The binder covers a patch of the lipoic acid-binding regulatory protein from Ruminobacter that is made up of β-strand residues, part of a helix, and a short polar loop. The binder is a nanobody (VHH) of 116 residues, with three variable loops termed CDR1, CDR2 and CDR3.

Target sequence: MTDNTNAPEKEEPKLEELIQFPAKLTFKFIGNNNDAVEGIIKTFFDEKLAIGSQISEGRKSRTGKYVTFNVSATVNDKETLHRIYNEGAELPHVQHVL

Starting nanobody: EVQLVESGGGLVQPGRSLTLSCAASGFIVSTGEVGWYRQAPGKQRELVAAIKNQRTDYADSVKGRFTISRDNAKNSIYLQMNSLRPEDTALYYCAAGDFMEDRTYWGQGTQVTVSS

Folding the sequences together gives this model.
Amino acid sequence: MTDNTNAPEKEEPKLEELIQFPAKLTFKFIGNNNDAVEGIIKTFFDEKLAIGSQISEGRKSRTGKYVTFNVSATVNDKETLHRIYNEGAELPHVQHVL
Amino acid sequence: EVQLVESGGGLVQPGRSLTLSCAASGFIVSTGEVGWYRQAPGKQRELVAAIKNQRTDYADSVKGRFTISRDNAKNSIYLQMNSLRPEDTALYYCAAGDFMEDRTYWGQGTQVTVSS
């Protein structure tokens, strides 16, 4: 979003500073292709964040190692948005959150 | 087609700085893993710095001296190299990993030579 990605200070506003909350947003989680990962993502939203979500399975990677999930939720504030990206990326079997 | 084009290499004296740039096309740098690798003569290619999920990782030999960054608007990644040493002499490669294609893409490399 800025010229110096990963830098802590920016002169331009970050994307989350422009979002009007609450906002319905869709996240893409890329995870290991196994039986556990979808449930782990759902539990994260339902129980840890305590916000409802709609999860749909997307496509698998070319070799089948990974699978995508499209997760839609109404996010009430920027703190929850940060938690989704930061804590979501640390979930078991989750490789990337977009 | 994915292309990664490095620039910014050159000959510099020890203790000086260089900034390497990598312009990406056919790949969105914000949606994958990106990084810099280097290969010195007679050695294997080694990781220098990488970004994944907005986290950075550095080789121990460059911590505190090198900084990787990403500019999503220019679809580019950078390596700021400070306090350069002769042992940093190498061909530096930009690399990008695509989870959905299960592939790593490489640039052609840019030479950095640190010599008195």

All structures and effects on binding described here are computed estimates, untested by experiment. Residues are numbered sequentially along each chain, not by an antibody scheme. Each variant is made from, and compared with, the best design so far, called the working design. At the outset this is the starting nanobody, which the modeling cannot place reliably on the target.

## Variant 1: E101Y

With E101Y in CDR3, the complex is predicted to be less stable than that of the working design. The mutation exchanges a flexible acidic side chain for a neutral aromatic one. Neither nanobody has a dependable pose, so no contact can be cited to explain the loss. The binder keeps Glu101.

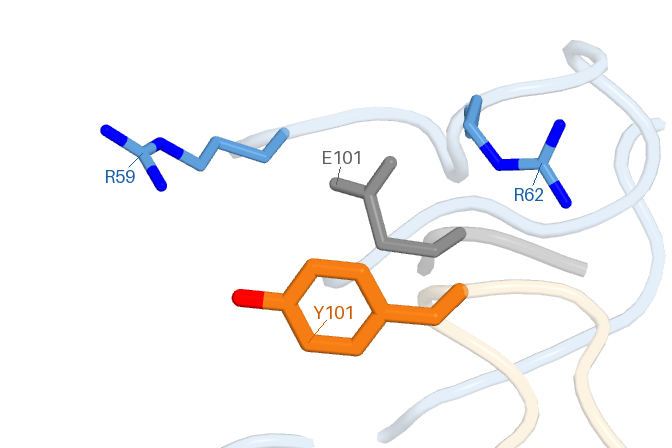
The E101Y site, with the old side chain in gray, the new one in orange, and target residues Arg59 and Arg62 in blue. Only one of the repeated predictions is pictured each time, with dashes for its possible hydrogen bonds; the text follows the consensus of the predictions, so the two can differ.

## Variant 2: K52T

For K52T in CDR2, predicted binding moves downward. A long, positively charged side chain gives way to a short, β-branched one. Placement on the target is uncertain both before and after, which leaves the cause open, and the binder retains Lys52.

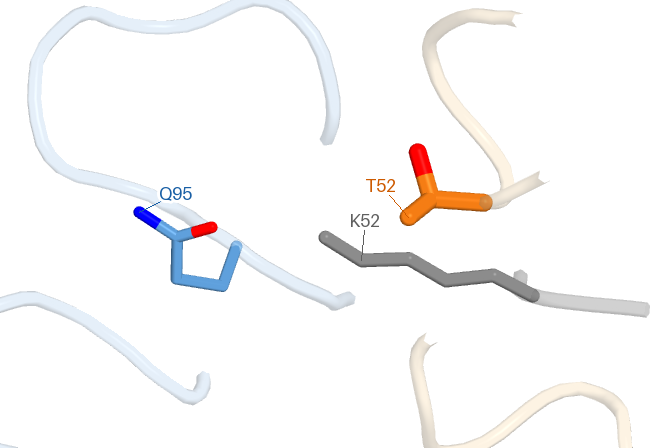
The K52T site with target Gln95.

## Variant 3: T56Y

T56Y leaves the binder's predicted potency about where it was. The mutation puts a much larger side chain into CDR2, but the nanobody still finds no well-defined position on the target. It is not carried forward.

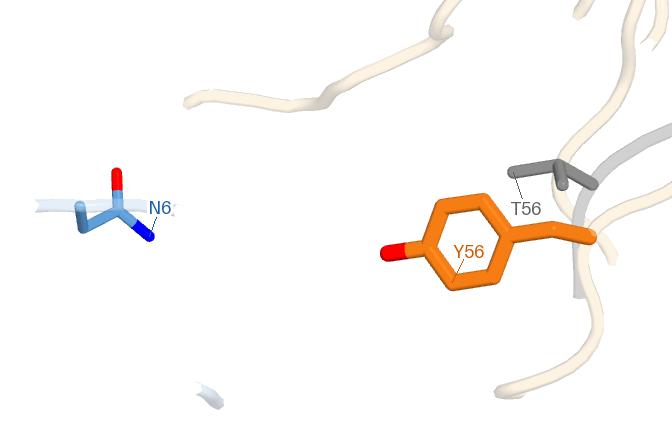
The T56Y site with target Asn6.

## Variant 4: D102T

Adding D102T to the binder is expected to weaken binding. This CDR3 position loses a negative charge and acquires a branched side chain bearing a hydroxyl. The carboxylate may be useful here, although neither model is reliable enough to show how. Asp102 stays in the working design.

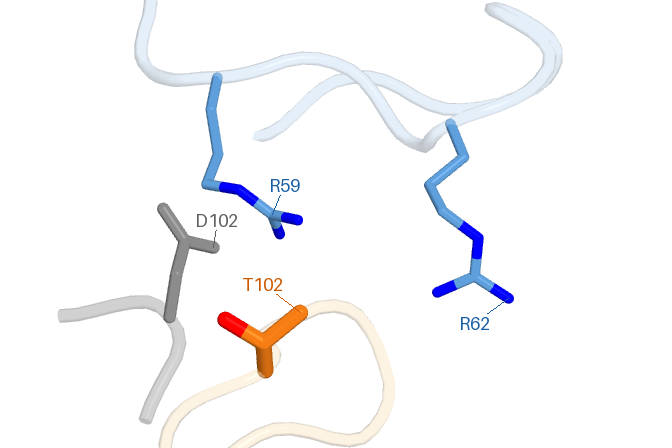
The D102T site with target Arg59 and Arg62, the old binder superimposed on the new pose.

## Variant 5: I51Q

The computed verdict on I51Q is neutral. The polar glutamine that replaces this hydrophobic CDR2 residue makes no consistent contact with the target, which may be why the exchange matters little. The binder keeps Ile51.

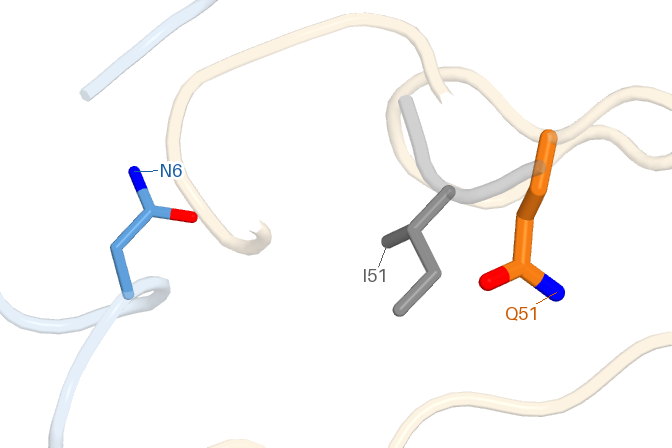
The I51Q site with target Asn6.

## Variant 6: F99Y

Carrying F99Y in CDR3, the modeled complex appears more stable than that of the working design. The nanobody now adopts a credible pose, in which its Tyr99 rests against target Ile30, Tyr66, Gln95 and His96.

Tyrosine adds only a hydroxyl to the phenylalanine ring, and the extra polarity may suit a patch that mixes hydrophobic and polar side chains. This reading is tentative, because no hydrogen bond from the hydroxyl is evident and there is no reliable earlier pose for comparison. F99Y is carried forward.

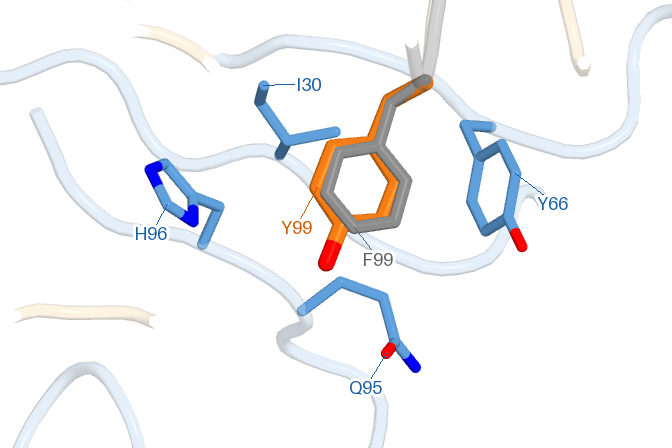
The F99Y site with target Ile30, Tyr66, Gln95 and His96.

## Variant 7: N53V

With N53V in CDR2, predicted binding falls sharply. The binder's Asn53 lies against target Ala89 and His96, and forms hydrogen bonds with His96 and the backbone of Gln95 and Val97. With valine, the nanobody no longer has a defined pose. A valine side chain cannot form hydrogen bonds, which suggests that these bonds help to anchor CDR2. Asn53 is retained.

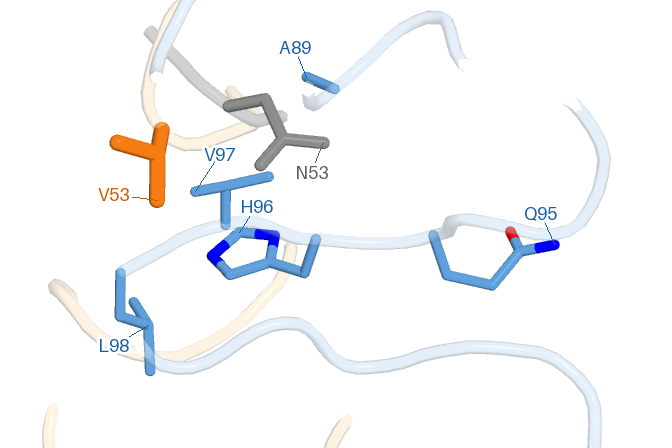
The N53V variant superimposed on the earlier pose, with target Ala89, Gln95, His96, Val97 and Leu98.

## Variant 8: D102E

D102E is predicted to render the binder more potent. Its Asp102 hydrogen-bonds to target Ser61 and Thr63, including the Thr63 backbone, and sits against Thr63 and Tyr66. In a shifted pose, Glu102 preserves these contacts, adds packing against Ser61, and also bonds to the backbone of target Arg62 and Lys65.

The extra methylene probably lets the carboxylate reach more of the loop's backbone NH groups, which are good partners for a negative charge. This seems to outweigh the loss of a salt bridge between binder Glu101 and target Arg62. D102E joins F99Y in the working design.

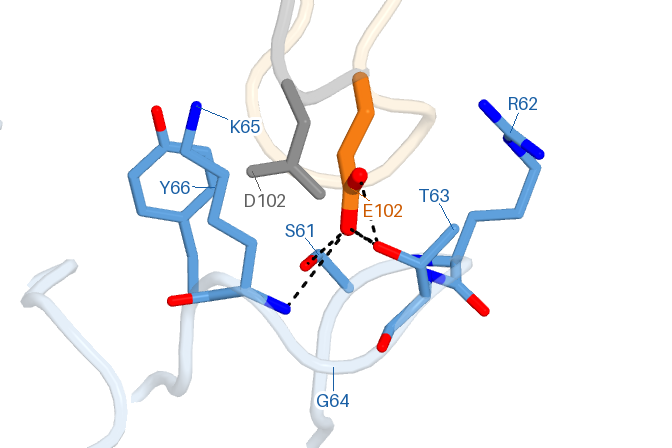
The D102E site with target residues Ser61 through Tyr66.

## Variant 9: Y99D

Adding Y99D is expected to make little difference to binding. Whereas the binder's Tyr99 meets target Ile30, Tyr66, Gln95 and His96, aspartate reaches only Tyr66. The pose shifts, and hydrogen bonds from binder Lys52 to target Gln95 and from binder Asn53 to target His96 disappear.

New packing may compensate, as binder Lys52 settles against target His96 and binder Met100 against target Ile30. An aromatic ring therefore seems dispensable at position 99 in this background. With no gain from the exchange, Tyr99 stays.

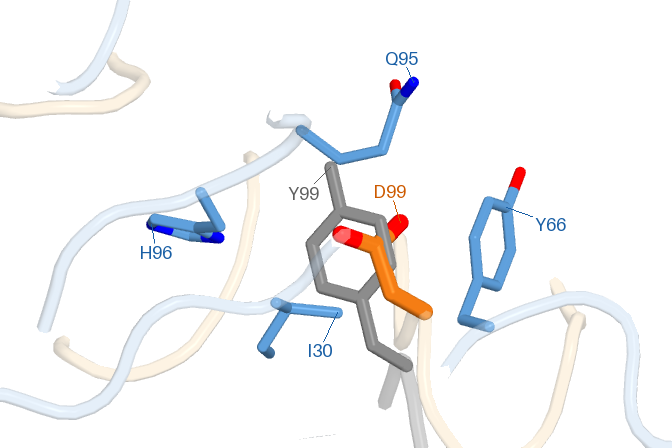
The Y99D site with target Ile30, Tyr66, Gln95 and His96.

## Variant 10: N53Q

The verdict on N53Q is a predicted gain in binding. Like asparagine, the binder's Gln53 contacts target Ala89 and His96 and hydrogen-bonds to His96 and the Val97 backbone. It gives up the bond to the Gln95 backbone but now also packs against Val97. As the pose adjusts, binder Ser30 in CDR1 gains a backbone hydrogen bond to target His96.

The longer amide plausibly offers similar polar chemistry with a better fit along this strand. N53Q is carried forward with F99Y and D102E.

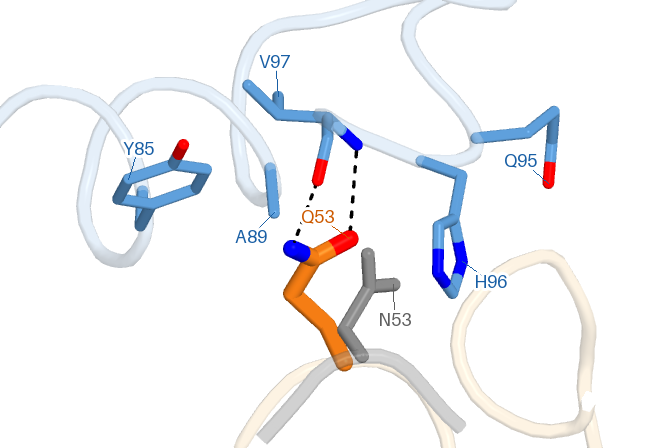
The N53Q site with target Tyr85, Ala89, Gln95, His96 and Val97.

## Variant 11: G32V

With G32V in CDR1, the modeled complex appears far less stable than that of the working design. Glycine and valine both only graze target His96, but the pose moves. Binder Ser30 loses its backbone hydrogen bond to that histidine, and binder Lys52 loses both its hydrogen bond and its packing with target Gln95. The effect thus looks indirect, perhaps because the loop needs the small size or backbone freedom of glycine. Gly32 is kept.

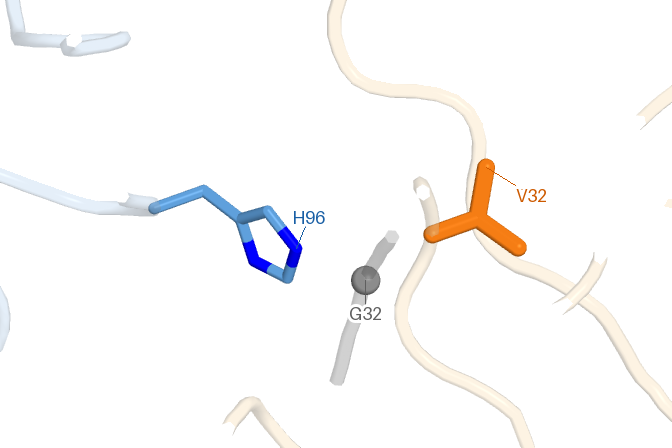
The G32V site with target His96.

## Variant 12: E102D

For the reversion E102D, the predicted direction of binding is downward. In the current pose, binder Glu102 hydrogen-bonds to the backbone of target Thr63, Gly64 and Lys65. Aspartate retains only the first of these bonds and loses packing against target Ser61 as the pose shifts, although it still bonds to the Ser61 and Thr63 side chains. The charge is unchanged, so reach is the likely explanation. Glu102 remains.

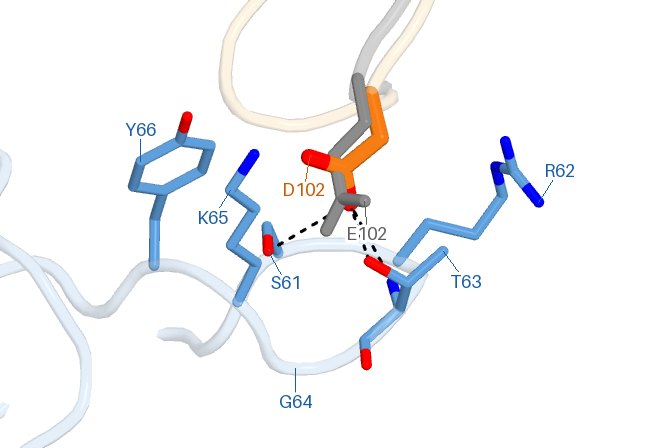
The E102D site with target residues Ser61 through Tyr66.

## Variant 13: Q53D

Q53D is predicted to render the binder much less potent. In a shifted pose, its Asp53 still contacts target Ala89 and His96 and hydrogen-bonds to His96 and the Val97 backbone, losing only the packing against Val97.

That small change does not explain so large a drop, especially as the similarly sized asparagine also lacks this packing. Charge may be responsible, since a carboxylate is costly to remove from water and could be repelled by nearby target Glu90. The binder keeps Gln53.

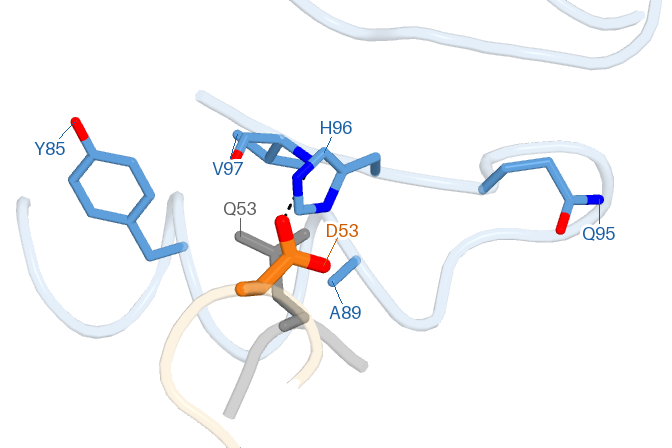
The Q53D site with target Tyr85, Ala89, Gln95, His96 and Val97.

## Variant 14: E102Y

Introducing E102Y is expected to make binding far weaker. The binder's Glu102 holds the target loop from Ser61 to Lys65 through a network of hydrogen bonds, whereas the tyrosine variant cannot be placed with confidence. A bulky, neutral ring is presumably a poor substitute for a carboxylate that accepts several bonds at once. The mutation is not adopted.

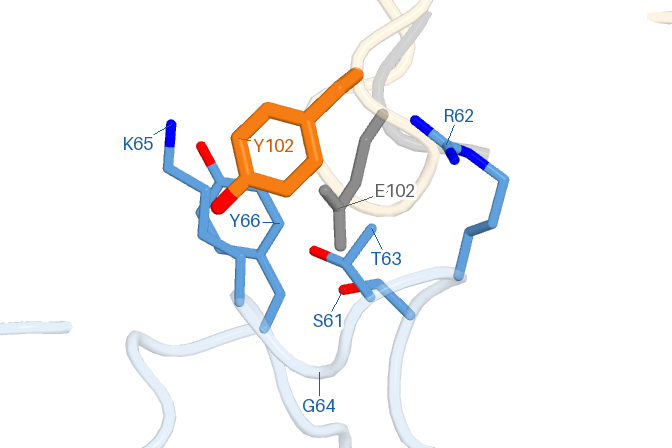
The E102Y variant superimposed on the earlier pose, with target residues Ser61 through Tyr66.

## Variant 15: K52P

The computed verdict on K52P is a large loss. Binder Lys52 lies against target Gln95 and hydrogen-bonds to it, while proline makes only a backbone hydrogen bond to target His96. The pose changes, and binder Arg55 loses its salt bridge and packing with target Glu90. Besides removing the long polar side chain, proline may constrain the CDR2 backbone and so displace its neighbors. Lys52 is retained.

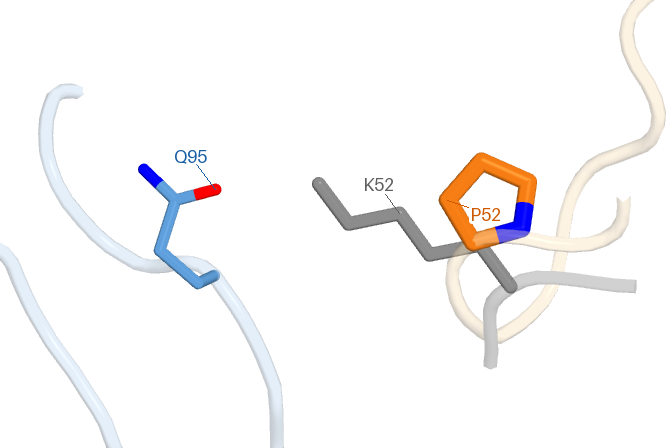
The K52P site with target Gln95.

## Variant 16: G32E

Carrying G32E, the complex is predicted to be far less stable than that of the working design. Glutamate, like glycine, makes only marginal contact with target His96. The backbone hydrogen bond to that histidine passes from binder Ser30 to Thr31, and binder Lys52 no longer packs against target Gln95.

These modest changes do not fully account for the loss. That two residues as different as valine and glutamate both fare badly suggests a need for glycine itself, and Gly32 stays.

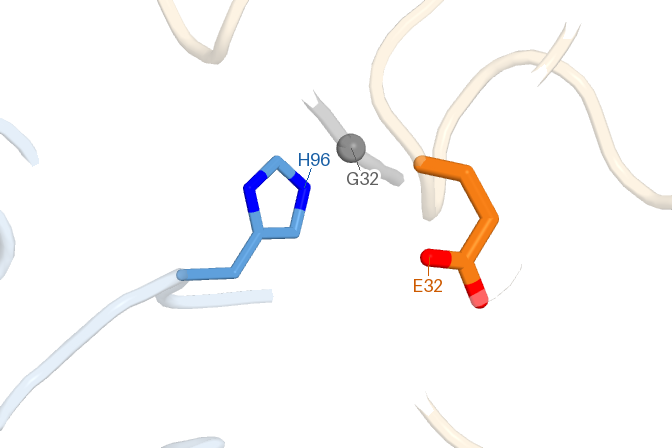
The G32E site with target His96.

## Final design and target preferences

The best design overall carries N53Q/F99Y/D102E. It is predicted to bind far better than the starting nanobody, and its interface is modeled with moderate confidence.

Final sequence: EVQLVESGGGLVQPGRSLTLSCAASGFIVSTGEVGWYRQAPGKQRELVAAIKQQRTDYADSVKGRFTISRDNAKNSIYLQMNSLRPEDTALYYCAAGDYMEERTYWGQGTQVTVSS

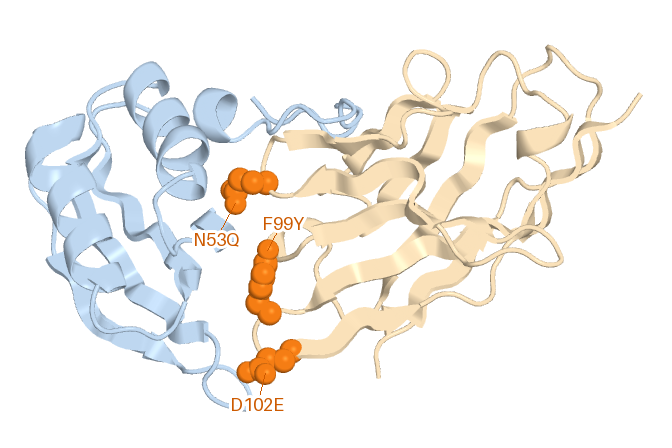
The final complex, with the target in pale blue, the binder in pale orange, and the N53Q/F99Y/D102E side chains as orange spheres.

The predictions favor a binder with two polar anchors of suitable length. At binder position 102, glutamate reaches both side chains and backbone in the target loop from Ser61 to Lys65. At binder position 53, a neutral amide, preferably glutamine, engages target Ala89, His96 and Val97. At position 99, tyrosine is preferred to phenylalanine and covers target Ile30, Tyr66, Gln95 and His96, although aspartate does about as well as tyrosine.

Around these anchors, the models favor keeping Lys52 for its contact with target Gln95, and Gly32, probably for the shape of CDR1. Other binder residues make contacts whose value is not probed by mutation. Arg55 pairs with target Glu90, Ser30 and Thr31 meet target His96 and Leu98, respectively, and Met100 lies along target Arg59 to Ser61 and Thr68. The backbones of binder Met100 and Glu101 also bond to target Arg62.

The predictions weigh against shortening Glu102 or replacing the acid there with threonine or tyrosine. They also disfavor valine or aspartate at binder position 53, threonine or proline at 52, valine or glutamate at 32 and, at least in the starting background, tyrosine at 101.